# Fitting a minibinder to the helical surface of VapC

A protein surface that mixes small hydrophobic patches with charged side chains and exposed backbone poses a chemical dilemma. Covering the nonpolar patches is favorable, but it also strips water from nearby polar groups, which then need new partners. The site considered here, on the tRNA(fMet)-specific endonuclease VapC from Gammaproteobacteria, has this mixed character.

Target sequence: MGLVIDTNFFIDIENKRLEIEKLNDFSSYGDAYIASVTASELLAGIHLSKNISIKLTRTAFVENILEQIPILNFDERVARTYAEIYAYFLKPRSKSSSNVHDLQIAATALAHGYSLLTSNIEDFEKIPGIKILTI

The binder is an 86-residue miniprotein with three helices and a long loop between the second and third.

Starting sequence: QEHFMVRFIRKLRYYSRRALRRILPVAERAIRRLEAGLPAFADAADDADDNYWWANNDGAAEFSDDDDPNLDELRLLRRVILRLLA

All structures and changes in binding described here come from computation, and none has been checked by experiment. Each round mutates the parent sequence, meaning the best design so far. Mutations are always in the binder, and target residues are identified as such.

## Round 1: S16D and D67Y

Binder S16, in the loop before helix 2, hydrogen-bonds to target E67, while D67 in the binder's long loop makes a backbone hydrogen bond to target S53. Mutating both is predicted to impair binding severely. The variant has no reliably modelled position on VapC. Repulsion between the new aspartate and target E67 is plausible, although the two mutations cannot be judged separately.

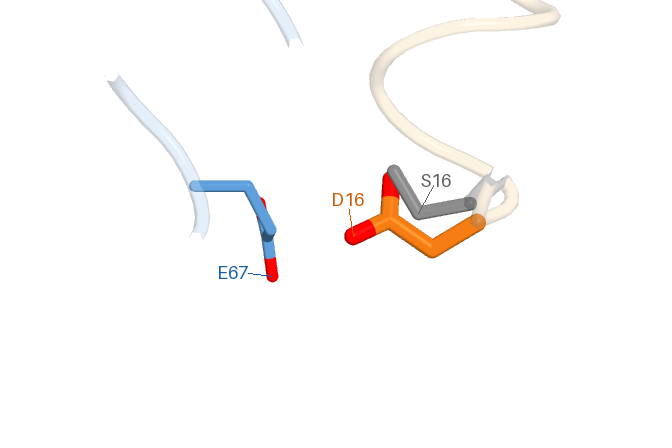
S16D beside target E67, with the old side chain in gray, the new one in orange and the target in blue. These views use one predicted model apiece and draw its polar contacts as dashes; the description keeps to bonds found in a majority of the models.

## Round 2: R22A

On helix 2, R22 rests against target E63 and forms a salt bridge with it. Trimming it to alanine leaves predicted binding about the same, so the parent sequence stays. A22 still touches that glutamate. The charge pair may add little because water competes well for both partners.

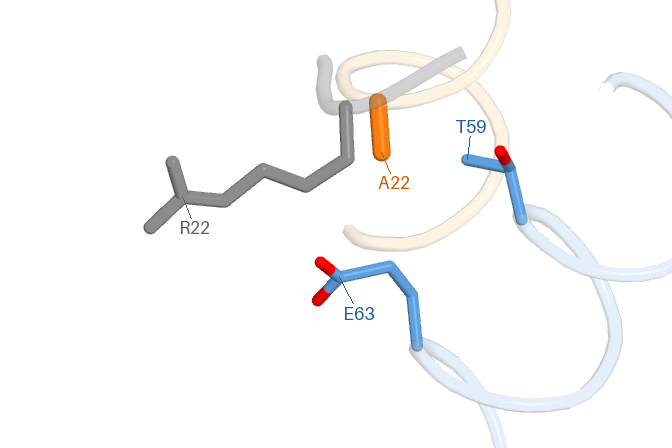
R22A with target T59 and E63.

## Round 3: F4M

F4, on helix 1, lies against target S53. The methionine variant comes out level in the prediction and is not kept. M4 has no persistent target contact, but binder M5 now meets target L56 and binder F8 reaches target T57, which may compensate.

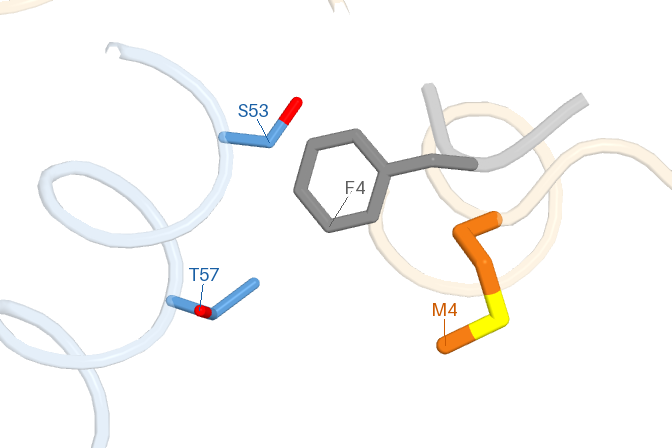
F4M near target S53 and T57.

## Round 4: A48G

A48 sits in the long loop without a lasting contact to VapC. With glycine here, the design is predicted to bind neither better nor worse, and alanine is retained. G48 is equally unengaged, suggesting that the methyl group matters little.

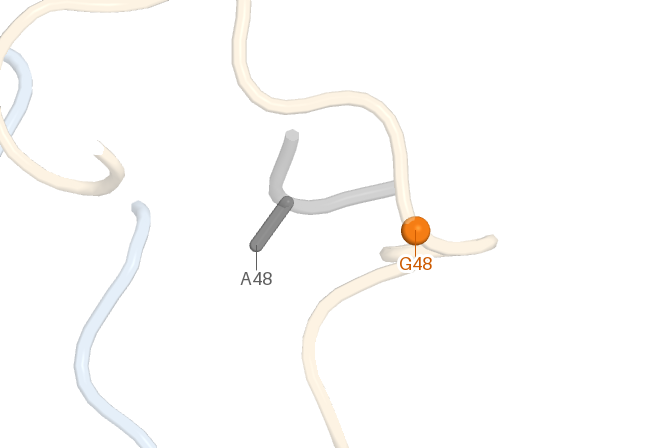
A48G, with the old binder superimposed on the new pose and no target residue close enough to draw.

## Round 5: N57A

Loop residue N57 contacts target N15. Removing its amide makes no appreciable difference to predicted binding, and the mutation is dropped. A57 instead touches target I11, so a small nonpolar contact may stand in for the polar one.

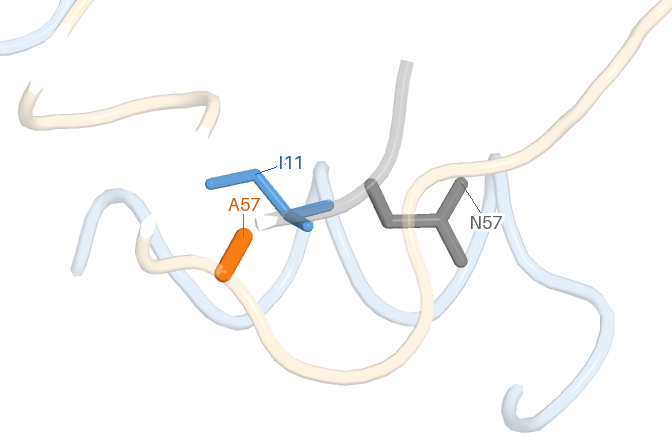
N57A and target I11, with the old binder overlaid on the new pose.

## Round 6: I23R and F41Y

I23 on helix 2 covers target T59 and A60, and loop residue F41 lies across target S49, K50, N51, I52 and K55. The double mutant comes out far behind in the prediction. Its placement is too uncertain for contacts to be read. Forcing a long, charged arginine against a small, largely nonpolar patch is a likely cost, but the tyrosine's added hydroxyl could also contribute.

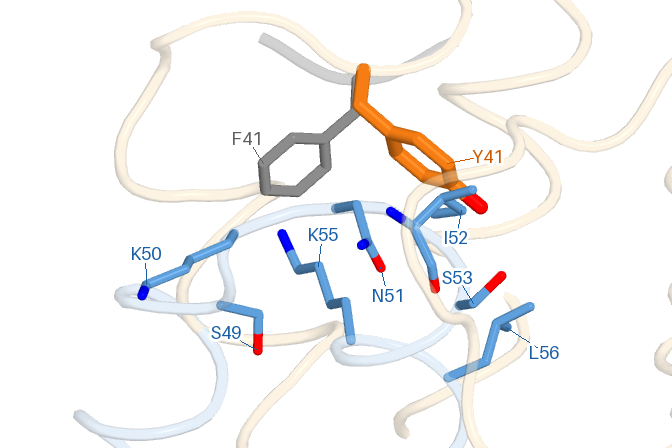
F41Y, with the variant overlaid on the earlier pose, beside target S49, K50, N51, I52, S53, K55 and L56.

## Round 7: Y15R and Y52W

Both tyrosines are in loops, Y15 against target A60 and Y52 against target L48. Predicted binding is essentially unchanged, and neither mutation is carried forward. R15 preserves the contact with target A60, perhaps through its aliphatic stem. W52 leaves target L48 and only grazes target E41 and H101, so the larger ring appears to find no snug fit.

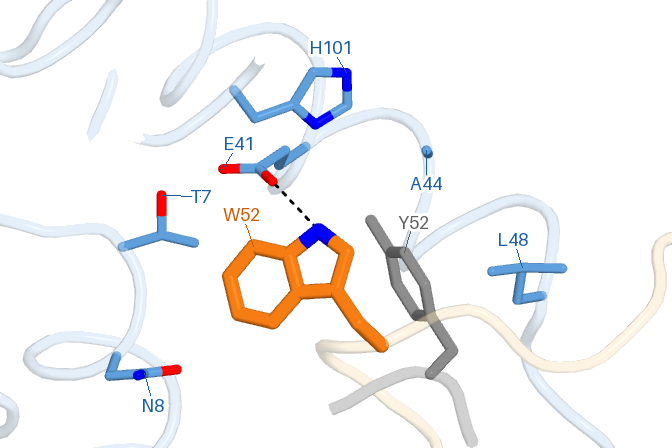
Y52W among target T7, N8, E41, A44, L48 and H101.

## Round 8: D58E

D58, in the long loop, touches target I54. Lengthening it by one methylene gives a tie in the prediction, leaving the parent sequence in place. E58 makes a backbone hydrogen bond to target N15 and a salt bridge with target R17. The cost of desolvating and ordering a flexible side chain may cancel these gains.

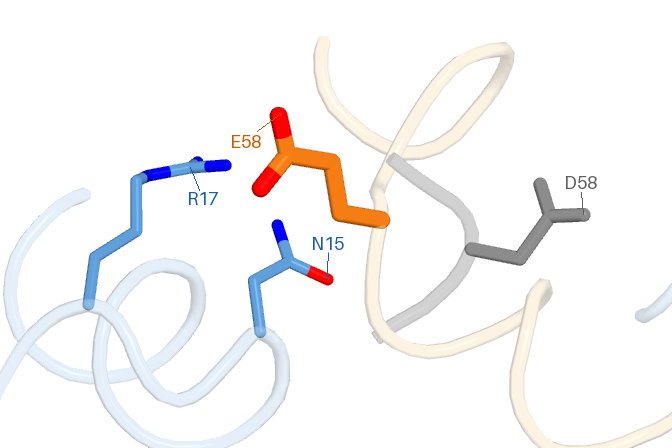
D58E with target N15 and R17, the old binder superimposed on the new pose.

## Round 9: I23E

This time I23, the helix 2 residue over target T59 and A60, is mutated alone. The glutamate variant is predicted to bind worse. No dependable binding arrangement emerges, but the likely problem is burying a carboxylate where no positive partner awaits. Together with round 6, this suggests that the patch prefers a hydrophobic side chain to either charge.

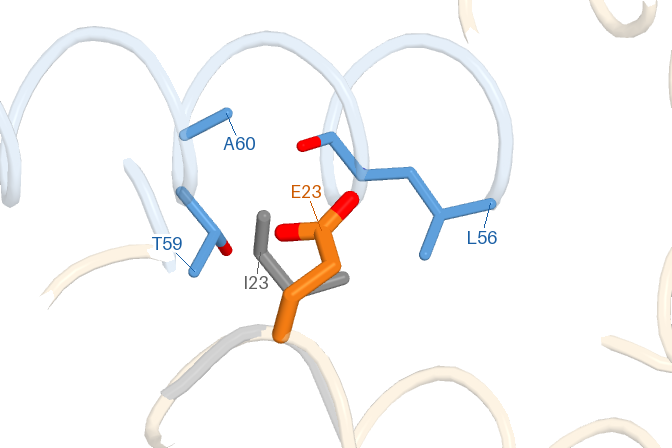
I23E facing target L56, T59 and A60.

## Round 10: W54G and F63Y

In the long loop, W54 nestles against target I11, L42, G45 and R58, while F63 meets target S53, I54 and T57. The pair of mutations comes out about even in the prediction and is not adopted. G54 loses the tryptophan's contacts, and Y63 retains only target I54. Meanwhile, binder Y52 picks up target T7, I11 and E41, so the loop may compensate by offering another aromatic ring.

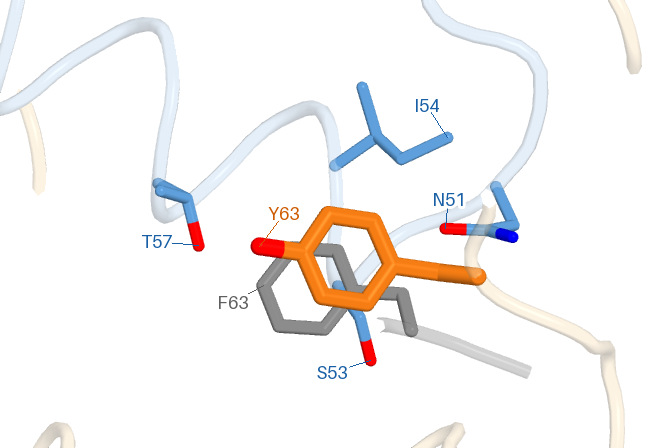
F63Y with target N51, S53, I54 and T57.

## Round 11: A27H

A27, on helix 2, just brushes target L56. Histidine here is predicted to impair binding greatly. The complex can no longer be modelled with confidence. Probably the ring has no room where the helices approach each other: a light contact does not always mean there is space to fill.

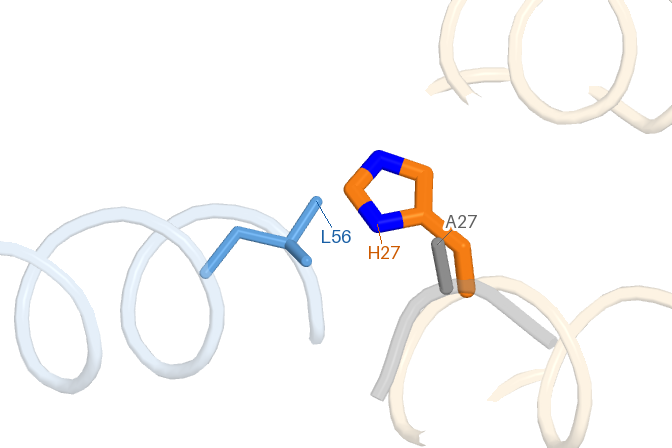
A27H next to target L56.

## Round 12: A44R

Loop residue A44 makes glancing contact with target H47. The arginine variant is predicted to bind about as well, so the starting design remains the parent sequence. R44 lies against target L48 and hydrogen-bonds to its backbone, but also brings positive charge near target K50. Attraction and repulsion may offset each other.

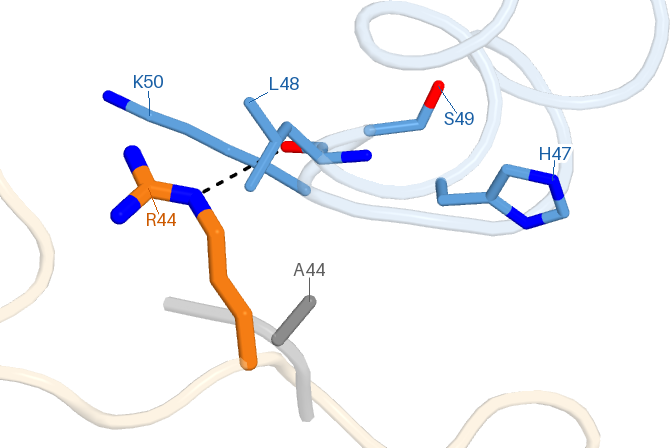
A44R alongside target H47, L48, S49 and K50.

## Round 13: F41N

F41 spreads its ring over the target loop of S49, K50 and N51, and over target I52 and K55. Asparagine is predicted to improve binding greatly, and F41N enters the parent sequence.

N41 hydrogen-bonds to the backbone of target S49 and K50 and to target K55, while still touching target N51. Elsewhere, binder D43 gains a salt bridge with target K55, and binder D68 a hydrogen bond to the backbone of target I52. A compact amide can both donate and accept hydrogen bonds, so it probably satisfies polar groups that the ring merely covered.

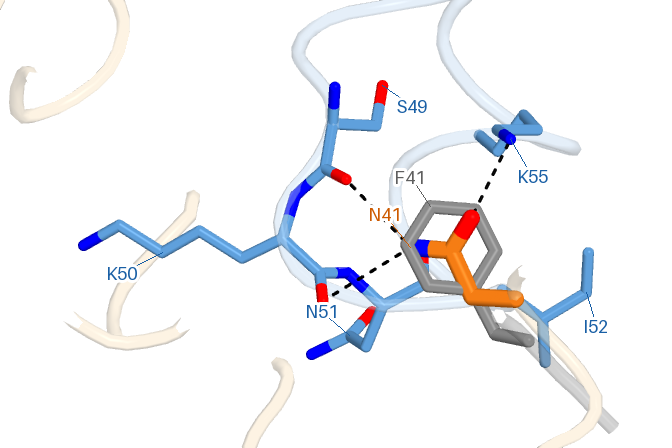
F41N with target S49, K50, N51, I52 and K55.

## Round 14: D49Y and N51L

In the binder's long loop, D49 has no stable target contact and N51 only skims target L48. With both made more hydrophobic, the design is predicted to bind much worse and is discarded. Y49 hardly reaches target L48, L51 finds no regular partner, and binder D43 loses its salt bridge to target K55. These modest changes do not readily explain so large an effect; the original polar residues may help shape the loop.

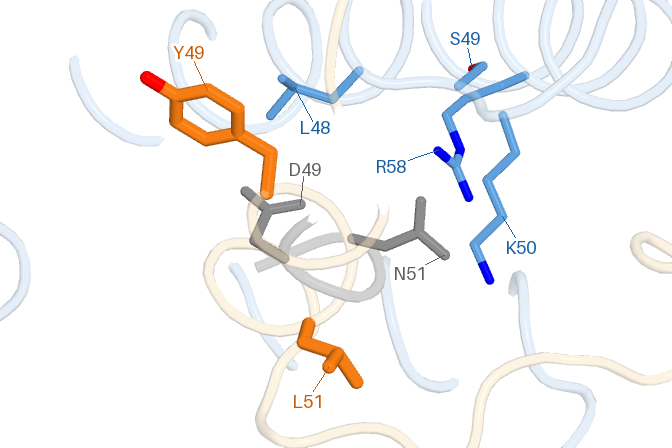
D49Y and N51L with target L48, S49, K50 and R58.

## Round 15: A19Q and D43N

A19, on helix 2, scarcely reaches target E63. Loop residue D43 touches target H47 and pairs with target K55. The double mutant comes out ahead in the prediction, and both mutations join F41N in the parent sequence.

Q19 hydrogen-bonds to the backbone of target A60 and lies along target E63 and N64, whereas N43 only grazes target S49. The glutamine's reach offers a plausible explanation, but neither mutation is tested alone. The salt bridge to target K55 is lost here too, which argues against its being the whole explanation for round 14.

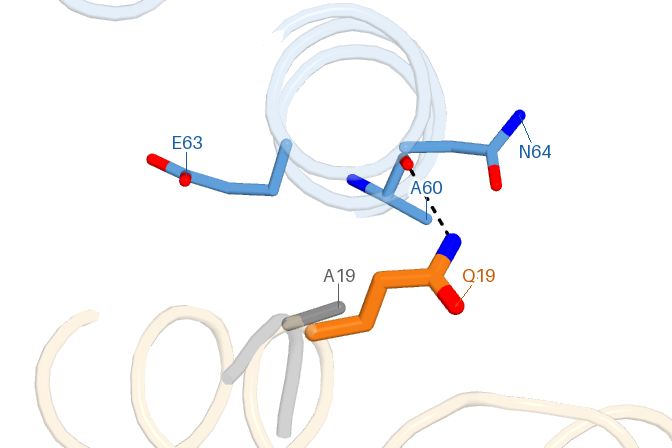
A19Q beside target A60, E63 and N64.

## Round 16: D47E

D47 is a loop residue with no sustained contact to VapC. Glutamate leaves predicted binding much as it was and is not retained. E47 also stays clear of the target. A hydrogen bond from binder N57 to target N15 disappears, apparently at little cost.

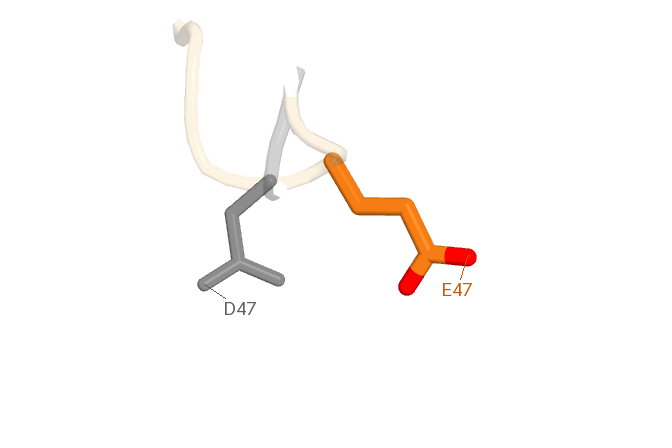
D47E, with no target residue near enough to be shown.

## Round 17: W54Y and G59N

In the parent sequence, loop residue W54 contacts target I11, E14, L42, G45 and R58, and G59 lightly touches target N15. The variant comes out neither ahead nor behind in the prediction, so the parent sequence stands. Y54 disengages, and N59 remains a marginal contact. Binder W53 shifts from target T7 and E41 to target E14, G45 and R58, while binder Y52 leaves target L48. As in round 10, a neighboring ring seems to compensate.

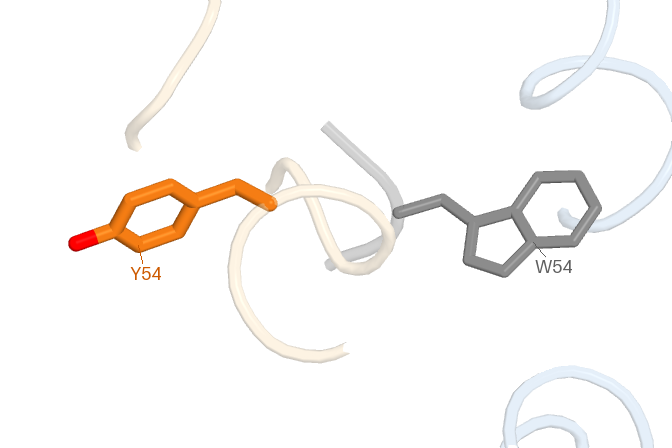
W54Y, with the old binder overlaid on the new pose and no target residue within drawing distance.

## The resulting design

The best design carries A19Q, F41N and D43N. It is predicted to bind far better than the starting design, and its interface is modelled with confidence.

Final sequence: QEHFMVRFIRKLRYYSRRQLRRILPVAERAIRRLEAGLPANANAADDADDNYWWANNDGAAEFSDDDDPNLDELRLLRRVILRLLA

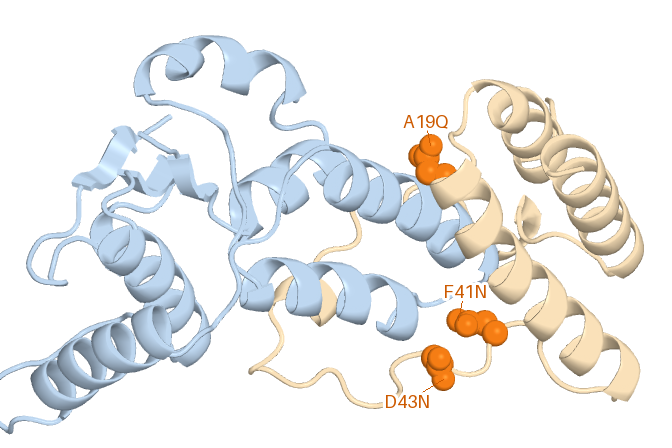
The whole final complex, with VapC in pale blue, the binder in pale orange and the side chains of Q19, N41 and N43 as orange spheres.

## What VapC wants from a binder

Along the target helix from I52 to A60, the predictions favor a close, nonpolar fit, supplied by binder F8, I23, V26, A30, P69 and L77. Of these, only I23 is probed, and it appears to need a hydrophobic side chain. Nearby binder position 27 is best kept small.

At the polar ends of this strip, the predictions favor hydrogen bonds to the target backbone. The clearest case is binder N41 against target S49 and K50. Binder Q19, supported only in combination with D43N, plays a similar part at target A60, while binder S16, R18 and R22 meet the acidic target E63 and E67. Individual salt bridges seem less decisive, since removing one at binder position 22 or adding one at position 58 changes little.

Binder Y52, W53 and W54 cover the patch around target I11, L42, G45 and L48. Substitutions here are tolerated in the models, apparently because the remaining rings rearrange.

The predictions argue against charge at binder position 23 and bulk at position 27. They also disfavor S16D with D67Y, and the hydrophobic pairing of D49Y with N51L, although in each case the evidence applies only to the pair.